# A minibinder against an RyR domain protein, mutation by mutation

The starting design is a 63-residue, three-helix minibinder that lies across a mostly helical surface of its target, an RyR domain protein.

Target sequence: MDTNERRAIFVYEGARLHATYLKCPVVPTPWDEREGDFKEQFVELISNLISGKRKFQDFEEAHDSWVKKYLEMGWRYGEKYDPANRIHPDLVPYEELDPREKVKDEVFLRLVEIAKDCIW

Starting binder: MSEEEERRERARELLRELLDRFMEQFGDDEDSDEFHEILDRLFEYLGNPEAVVKFLEYILSTQ

Here is the predicted structure of the unmutated complex.
């Protein structure tokens, strides 16, 4: 398994552990159950963030970028998380997010830093 | 014991502390089983547990 894939899995599953710990309104499904197009995009994102090809100015930009990618993959807004039908309640402006969902952006960027430093 | 085994044991200790905090706040909840499953998958995928230790330390320090 290549380094970029290992880094992406770490970031994803670390975020899932944290979301479970906080009882976030959205807890992602296990990595192995995720859609192939999502996995490809996520590995690319993590690789670009670590290499410096991509950089977010702040957490709002990171969220907006995430929303754009999900919409491009065919996800749509709905109040209840329904991954089987690609419905996600966080497909809203950053200021409308549940506070527990907002903290995910900070945790995400910390996971990326740890992955860069520890996973080679 | 190797350094890798020592780090895996440290990660499990940190996870137990995280679970204790979770159980103190939410009680015996079905989600508590997910923590060990996630940790085991991370060890399987990564081989080197250092990243897991650092992340668990981060969660415990901020949450």
């Amino acid at each position: 398994m290549d380094t970029n894939e290992r880094r992406a899995i770490f970031v994803y599953e670390g975020a899932r552990l944290h979301a479970t710990y906080l009882k976030c309104p959205v807890v992602p499904t296990p990595w192995d159950e995720r859609e192939g197009d999502f996995k490809e995009q996520f590995v690319e994102l993590i690789s670009n963030l670590i290499s410096g090809k991509r950089k977010f100015q702040d957490f709002e930009e990171a969220h907006d970028s995430w929303v754009k990618k999900y919409l491009e993959m065919g996800w749509r807004y709905g109040e209840k998380y329904d991954p089987a039908n690609r419905i996600h309640p966080d497909l809203v402006p950053y200021e409308e997010l549940d506070p527990r969902e907002k903290v995910k952006d900070e945790v995400f960027l910390r996971l990326v830093e740890i992955a860069k430093d520890c996973i080679w | 014991m190797s350094e890798e085994e020592e780090r895996r044991e440290r990660a499990r200790e940190l996870l137990r502390e995280l679970l204790d905090r979770f159980m103190e706040q939410f009680g015996d909840d079905e989600d508590s089983d997910e923590f060990h499953e996630i940790l085991d998958r991370l060890f399987e995928y990564l081989g080197n547990p250092e990243a897991v230790v650092k992340f668990l330390e981060y969660i415990l320090s901020t949450q």

The binder's first helix meets target Tyr21 and Lys23. Its second lays hydrophobic side chains along target Phe10, Leu17 and Thr20, with salt bridges to target Arg16 and Asp32. The third sets binder Phe55 among target Phe10, Gly14, Val107, Leu111 and Ile114. All structures and outcomes here are computed predictions, plausible but untested by experiment.

## Alanine in place of Leu18, tyrosine in place of Asp31

Binder Leu18 touches target Tyr21, while binder Asp31 meets target Thr20 and pairs with target Lys23. Predicted affinity falls sharply. The alanine loses steady contact, and the tyrosine keeps both neighbours without the salt bridge. Either loss could contribute.

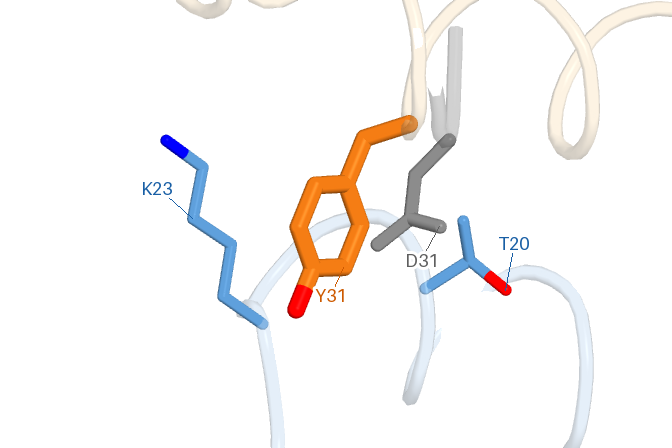
Tyrosine (orange) in place of binder Asp31 (gray), with target Thr20 and Lys23 (blue). In every panel, a dashed line is a polar contact in that particular model; the text follows the consensus of the predictions, so the two can differ.

## Isoleucine in place of Phe26, methionine in place of Ile59

Binder Phe26 rests against target Lys23, and binder Ile59 against target His18 and Tyr21. The design ranks lower. Methionine keeps the same partners, but the new isoleucine shifts to target Tyr21, perhaps a poorer fit.

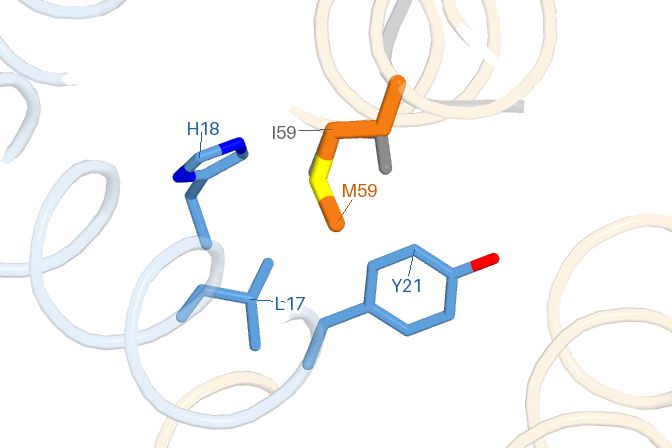
Methionine in place of binder Ile59, with target Leu17, His18 and Tyr21.

## Alanine in place of Asp31, proline in place of Ala51

Binder Asp31 contacts target Thr20 and Lys23, and binder Ala51 touches target Phe10 and Ile119. The pair is predicted to be advantageous, making this the working design. The new alanine has no steady contact, while proline adds target Cys118. Its ring may fill space near the start of the third helix, though either mutation could supply the gain.

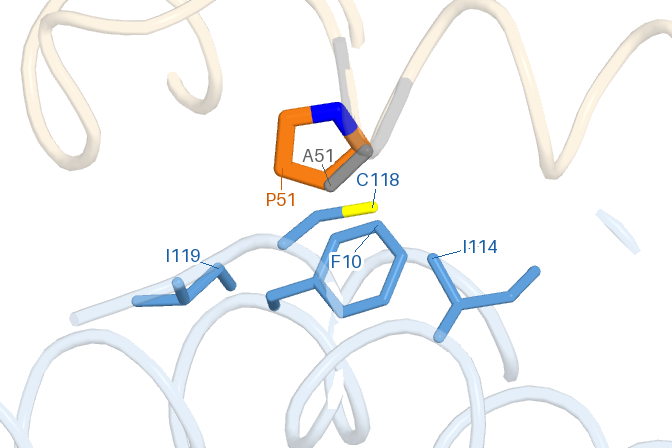
Proline in place of binder Ala51, with target Phe10, Ile114, Cys118 and Ile119.

## Lysine in place of Thr62, isoleucine in place of Gln63

Binder Thr62 has no steady partner, and binder Gln63 now hydrogen-bonds to target His18. These mutations are expected to hurt. Lysine pairs with target Glu106 and isoleucine meets target Tyr21, which may not repay the lost hydrogen bond.

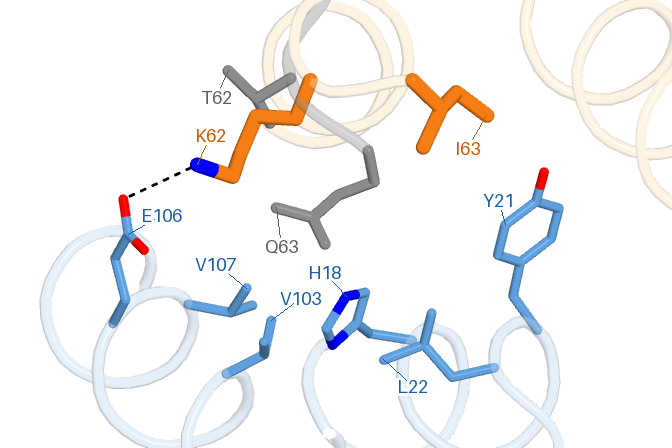
Lysine and isoleucine in place of binder Thr62 and Gln63, with target His18, Tyr21 and Glu106.

## Methionine in place of both Phe26 and Leu42

Binder Phe26 lies against target Leu22 and Lys23, and binder Leu42 against target Phe10 and Glu13. Binding is predicted to weaken greatly. The methionines let go of target Leu22 and Phe10, suggesting that these flexible chains cover the hydrophobic surface less well.

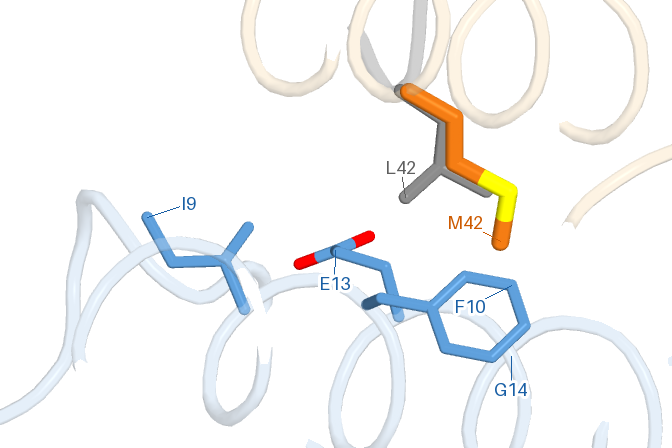
Methionine in place of binder Leu42, with target Phe10 and Glu13.

## Isoleucine in place of Leu18, phenylalanine in place of Tyr58

Binder Leu18 contacts target Tyr21, and binder Tyr58 leans on target Arg110. Predicted affinity falls. Both contacts survive and phenylalanine adds target Val107, but binder Gln63 leaves target His18, a possible cost.

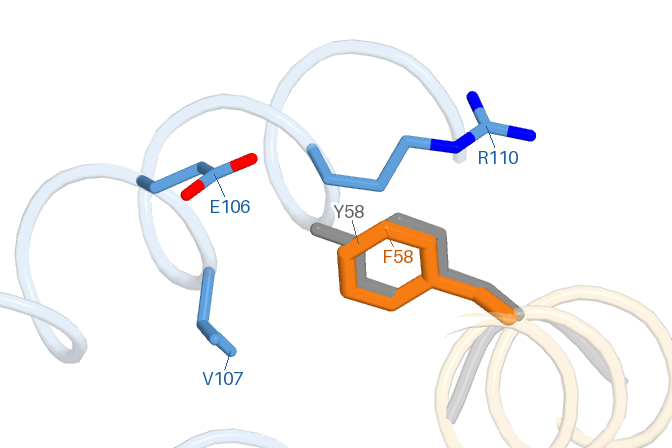
Phenylalanine in place of binder Tyr58, with target Glu106, Val107 and Arg110.

## Isoleucine in place of Phe22, arginine in place of Thr62

Binder Phe22 spans target Tyr21 and Lys23, whereas binder Thr62 lacks a steady contact. The result ranks below the working design. Arginine pairs with target Glu106, but isoleucine reaches only target Tyr21, so losing the broad ring may outweigh the new bridge.

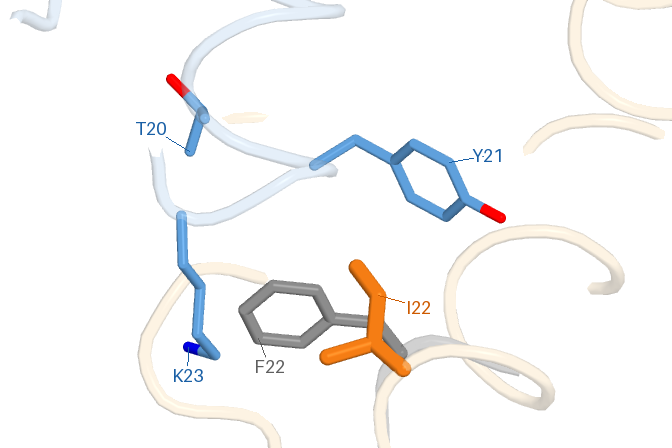
Isoleucine in place of binder Phe22, with target Thr20, Tyr21 and Lys23.

## Leucine in place of both Ile38 and Phe55

Binder Ile38 touches target Glu13, Arg16 and Leu17, and binder Phe55 occupies the hydrophobic patch beside target Phe10. The change is predicted to be damaging. Binder Leu38 loses target Arg16, while binder Leu55 gains target Leu17 but gives up target Val107, Leu111 and Ile114. Leucine is probably too small to span this patch.

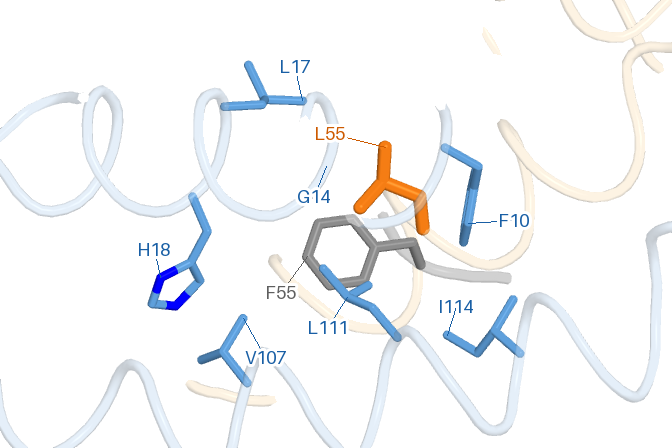
Leucine in place of binder Phe55, with target Phe10, Leu17, Val107, Leu111 and Ile114.

## Phenylalanine in place of Leu46, serine in place of Leu56

Binder Leu46 sits among target Arg6, Phe10 and Ile119, and binder Leu56 meets target Leu17. This design ranks far lower. Phenylalanine keeps the same neighbours, but serine has no steady target contact. A small polar residue here may also loosen the binder's core.

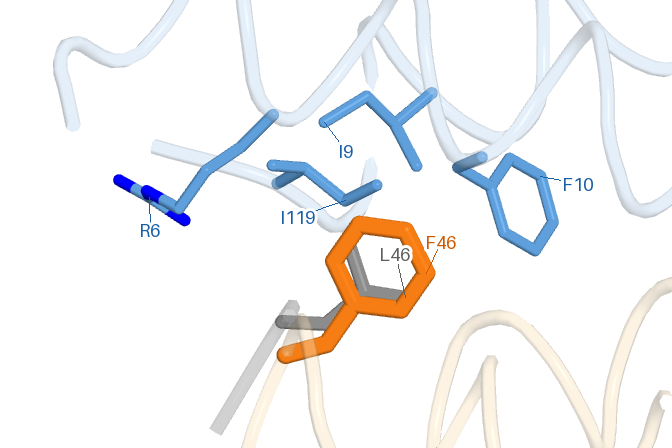
Phenylalanine in place of binder Leu46, with target Arg6, Phe10 and Ile119.

## Tryptophan in place of Phe22, tyrosine in place of Phe35

Binder Phe22 covers target Tyr21 and Lys23, and binder Phe35 covers target Leu17, Thr20 and Tyr21. Predicted affinity falls steeply. Tryptophan adds target Leu22 and tyrosine hydrogen-bonds to the target backbone, yet other contacts with target Lys23 and Phe10 disappear. The larger side chains may displace their neighbours.

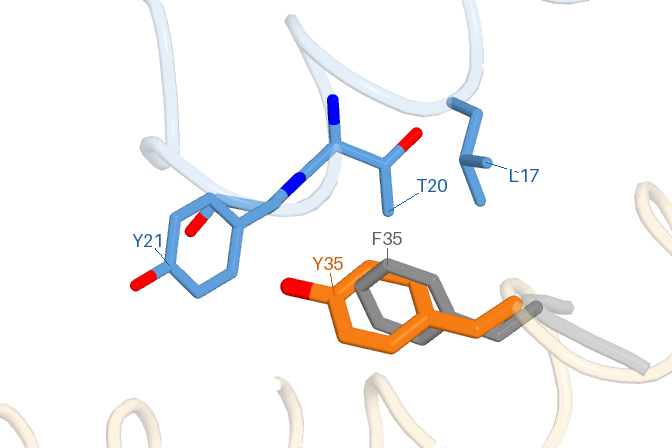
Tyrosine in place of binder Phe35, with target Leu17, Thr20 and Tyr21.

## Isoleucine in place of Phe22, lysine in place of Tyr45

Binder Phe22 meets target Tyr21 and Lys23, while binder Tyr45 touches target Met1 and Ile9 and hydrogen-bonds to target Asp32. The pair is expected to hurt badly. Lysine forms a salt bridge with target Asp32 but loses target Met1, and isoleucine again misses target Lys23. Thinner packing at both sites may be responsible.

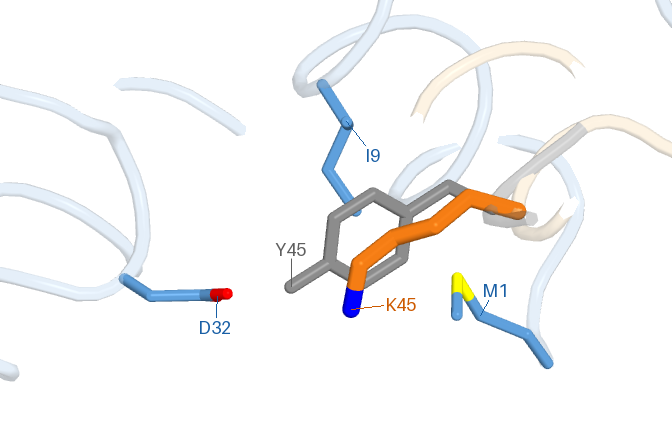
Lysine in place of binder Tyr45, with target Met1, Ile9 and Asp32.

## Tyrosine in place of Leu18, phenylalanine in place of Tyr58

Binder Leu18 and Tyr58 touch target Tyr21 and Arg110, respectively. Much weaker binding is predicted. The new rings add target Leu17 and Val107, but binder Ile59 loses target Tyr21, possibly crowded out by the bulky tyrosine.

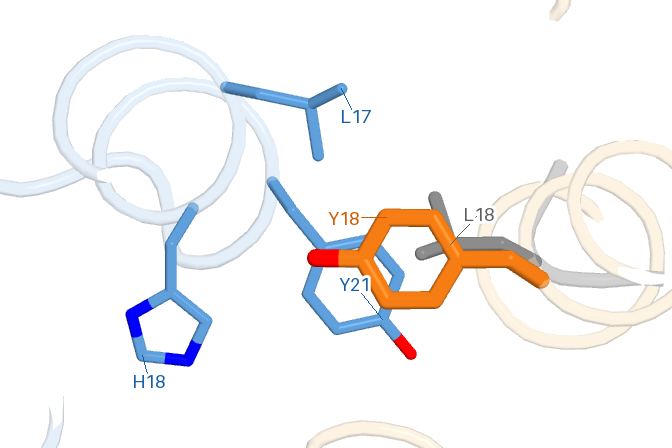
Tyrosine in place of binder Leu18, with target Leu17, His18 and Tyr21.

## Leucine in place of Glu34, glutamate in place of Phe35

Binder Glu34 pairs with target Arg16, and binder Phe35 lies over target Leu17, Thr20 and Tyr21. The design ranks lower. Leucine trades the salt bridge for contact with target Thr20, and glutamate finds no steady partner, probably because its charge suits this largely nonpolar patch poorly.

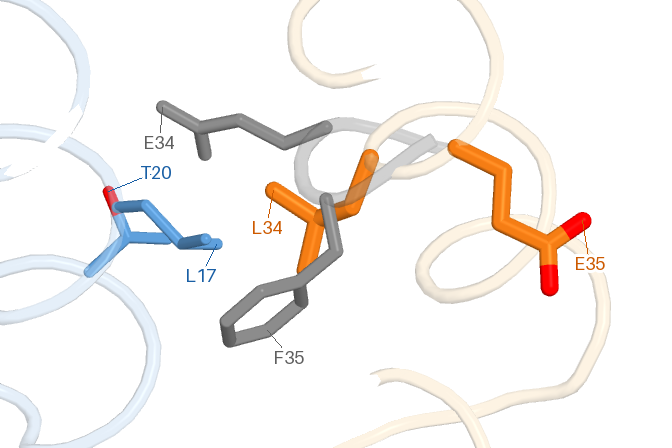
Leucine and glutamate in place of binder Glu34 and Phe35, with target Leu17 and Thr20 and the old binder overlaid on the new pose.

## Arginine in place of Leu18, methionine in place of Phe26

Binder Leu18 rests on target Tyr21, and binder Phe26 on target Leu22 and Lys23. The mutations are predicted to be very damaging. Arginine makes no lasting contact, and methionine moves to target Tyr21. A charge in this hydrophobic cluster may unsettle it.

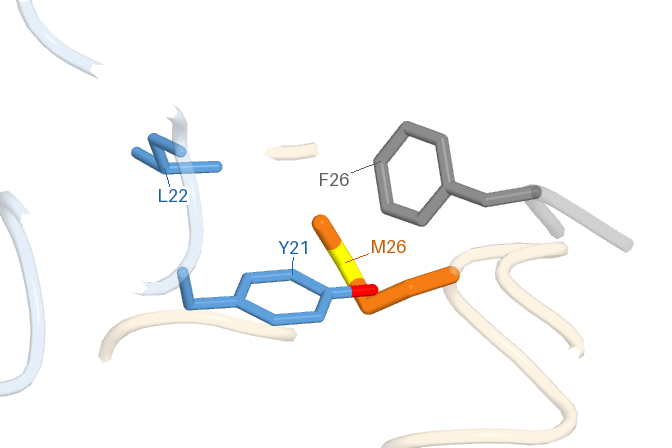
Methionine in place of binder Phe26, with target Tyr21 and Leu22 and the old binder overlaid on the new pose.

## Tyrosine in place of Leu18, tryptophan in place of Leu42

Binder Leu18 meets target Tyr21, and binder Leu42 meets target Phe10 and Glu13. Predicted affinity falls a long way. Both rings reach target Leu17, while binder Phe55 loses target Phe10 and binder Ile59 loses target Tyr21, again suggesting crowding.

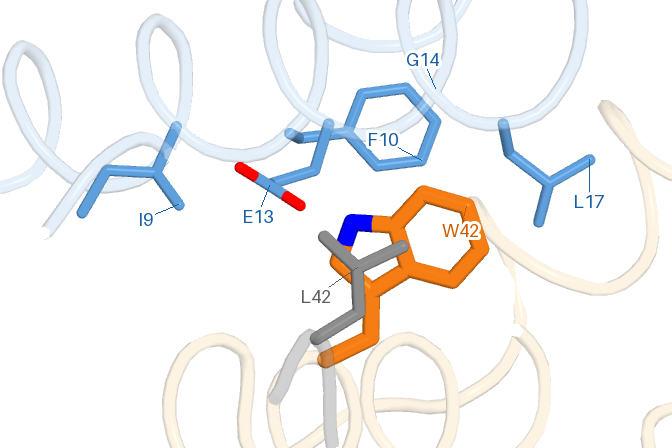
Tryptophan in place of binder Leu42, with target Phe10, Glu13, Gly14 and Leu17.

## Valine in place of Leu39, arginine in place of Tyr45

Binder Leu39 has no steady target contact, while binder Tyr45 touches target Met1 and Ile9 and hydrogen-bonds to target Asp32. Binding is predicted to strengthen, and this becomes the working design. Valine only grazes target Leu17. Arginine keeps target Ile9 and forms a salt bridge with target Asp32. Lysine made the same contacts in a much poorer design, so the bridge alone is no guarantee; arginine's shape or the accompanying mutations may make the difference.

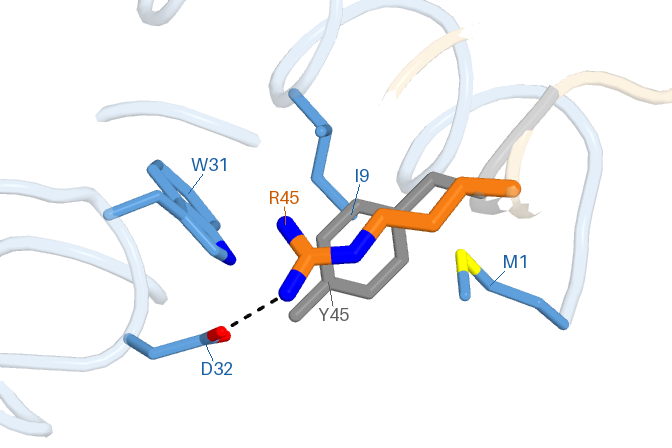
Arginine in place of binder Tyr45, with target Met1, Ile9, Trp31 and Asp32.

## Methionine in place of Phe26, proline in place of Asp28

Binder Phe26 and Asp28 both touch target Lys23, the aspartate forming a salt bridge. The pair is predicted to be tolerated, without a clear gain, and is not kept. Methionine shifts to target Tyr21 and proline has no steady contact. Binder Asp29 takes over the bridge and binder Gln25 hydrogen-bonds to target Tyr21, which may compensate.

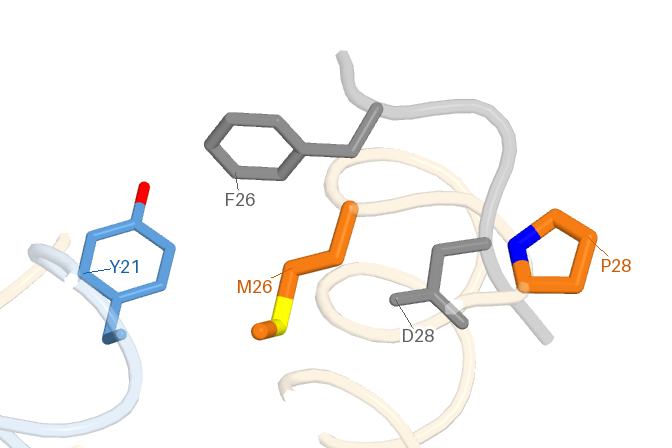
Methionine and proline in place of binder Phe26 and Asp28, with target Tyr21 and the old binder overlaid on the new pose.

## Tryptophan in place of Leu42, arginine in place of Lys54

Binder Leu42 contacts target Phe10 and Glu13, and binder Lys54 lies along target Ile114 and Cys118. Predicted affinity is about unchanged, so the working design stands. Tryptophan adds target Gly14 and Leu17. Arginine pairs with target Asp117 but approaches the positive target Arg110, effects that may cancel. Tolerance of tryptophan here hints that its earlier setback depended on binder Tyr18.

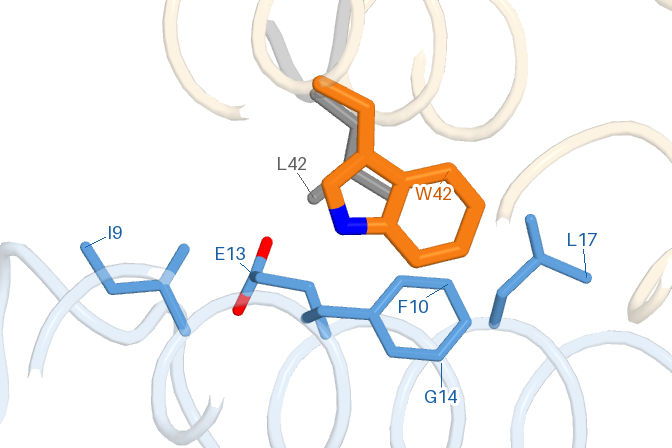
Tryptophan in place of binder Leu42, with target Phe10, Glu13, Gly14 and Leu17.

## What this target wants from a binder

The best design ranks far above the start. It carries alanine in place of Asp31, valine in place of Leu39, arginine in place of Tyr45 and proline in place of Ala51.

Final binder: MSEEEERRERARELLRELLDRFMEQFGDDEASDEFHEIVDRLFERLGNPEPVVKFLEYILSTQ

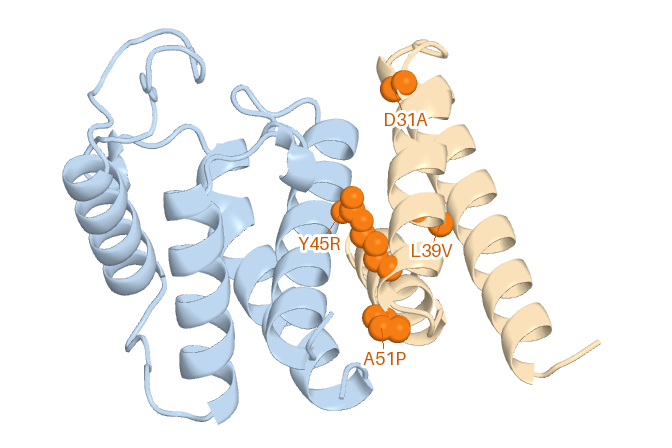
The final complex, with the target pale blue, the binder pale orange and the mutated side chains as orange spheres.

The predictions favor a closely fitted hydrophobic face. Binder Leu18, Phe22, Phe35 and Ile59 surround target Tyr21, while binder Leu42, Leu46, Pro51 and Phe55 gather around target Phe10, with the binder's aromatic ring extending to target Leu111 and Ile114. Around this face they favor complementary charges: binder Asp28 with target Lys23, binder Glu34 with target Arg16, and binder Arg41 and Arg45 with target Asp32.

Because the mutations come in pairs, lessons about single positions remain inferences. Still, the predictions favor keeping binder Leu18, Phe22 and Phe35, since every design replacing one ranks lower. They also argue against shrinking binder Phe55, making binder Leu56 polar, or accepting a larger ring or an extra salt bridge at the expense of existing contacts.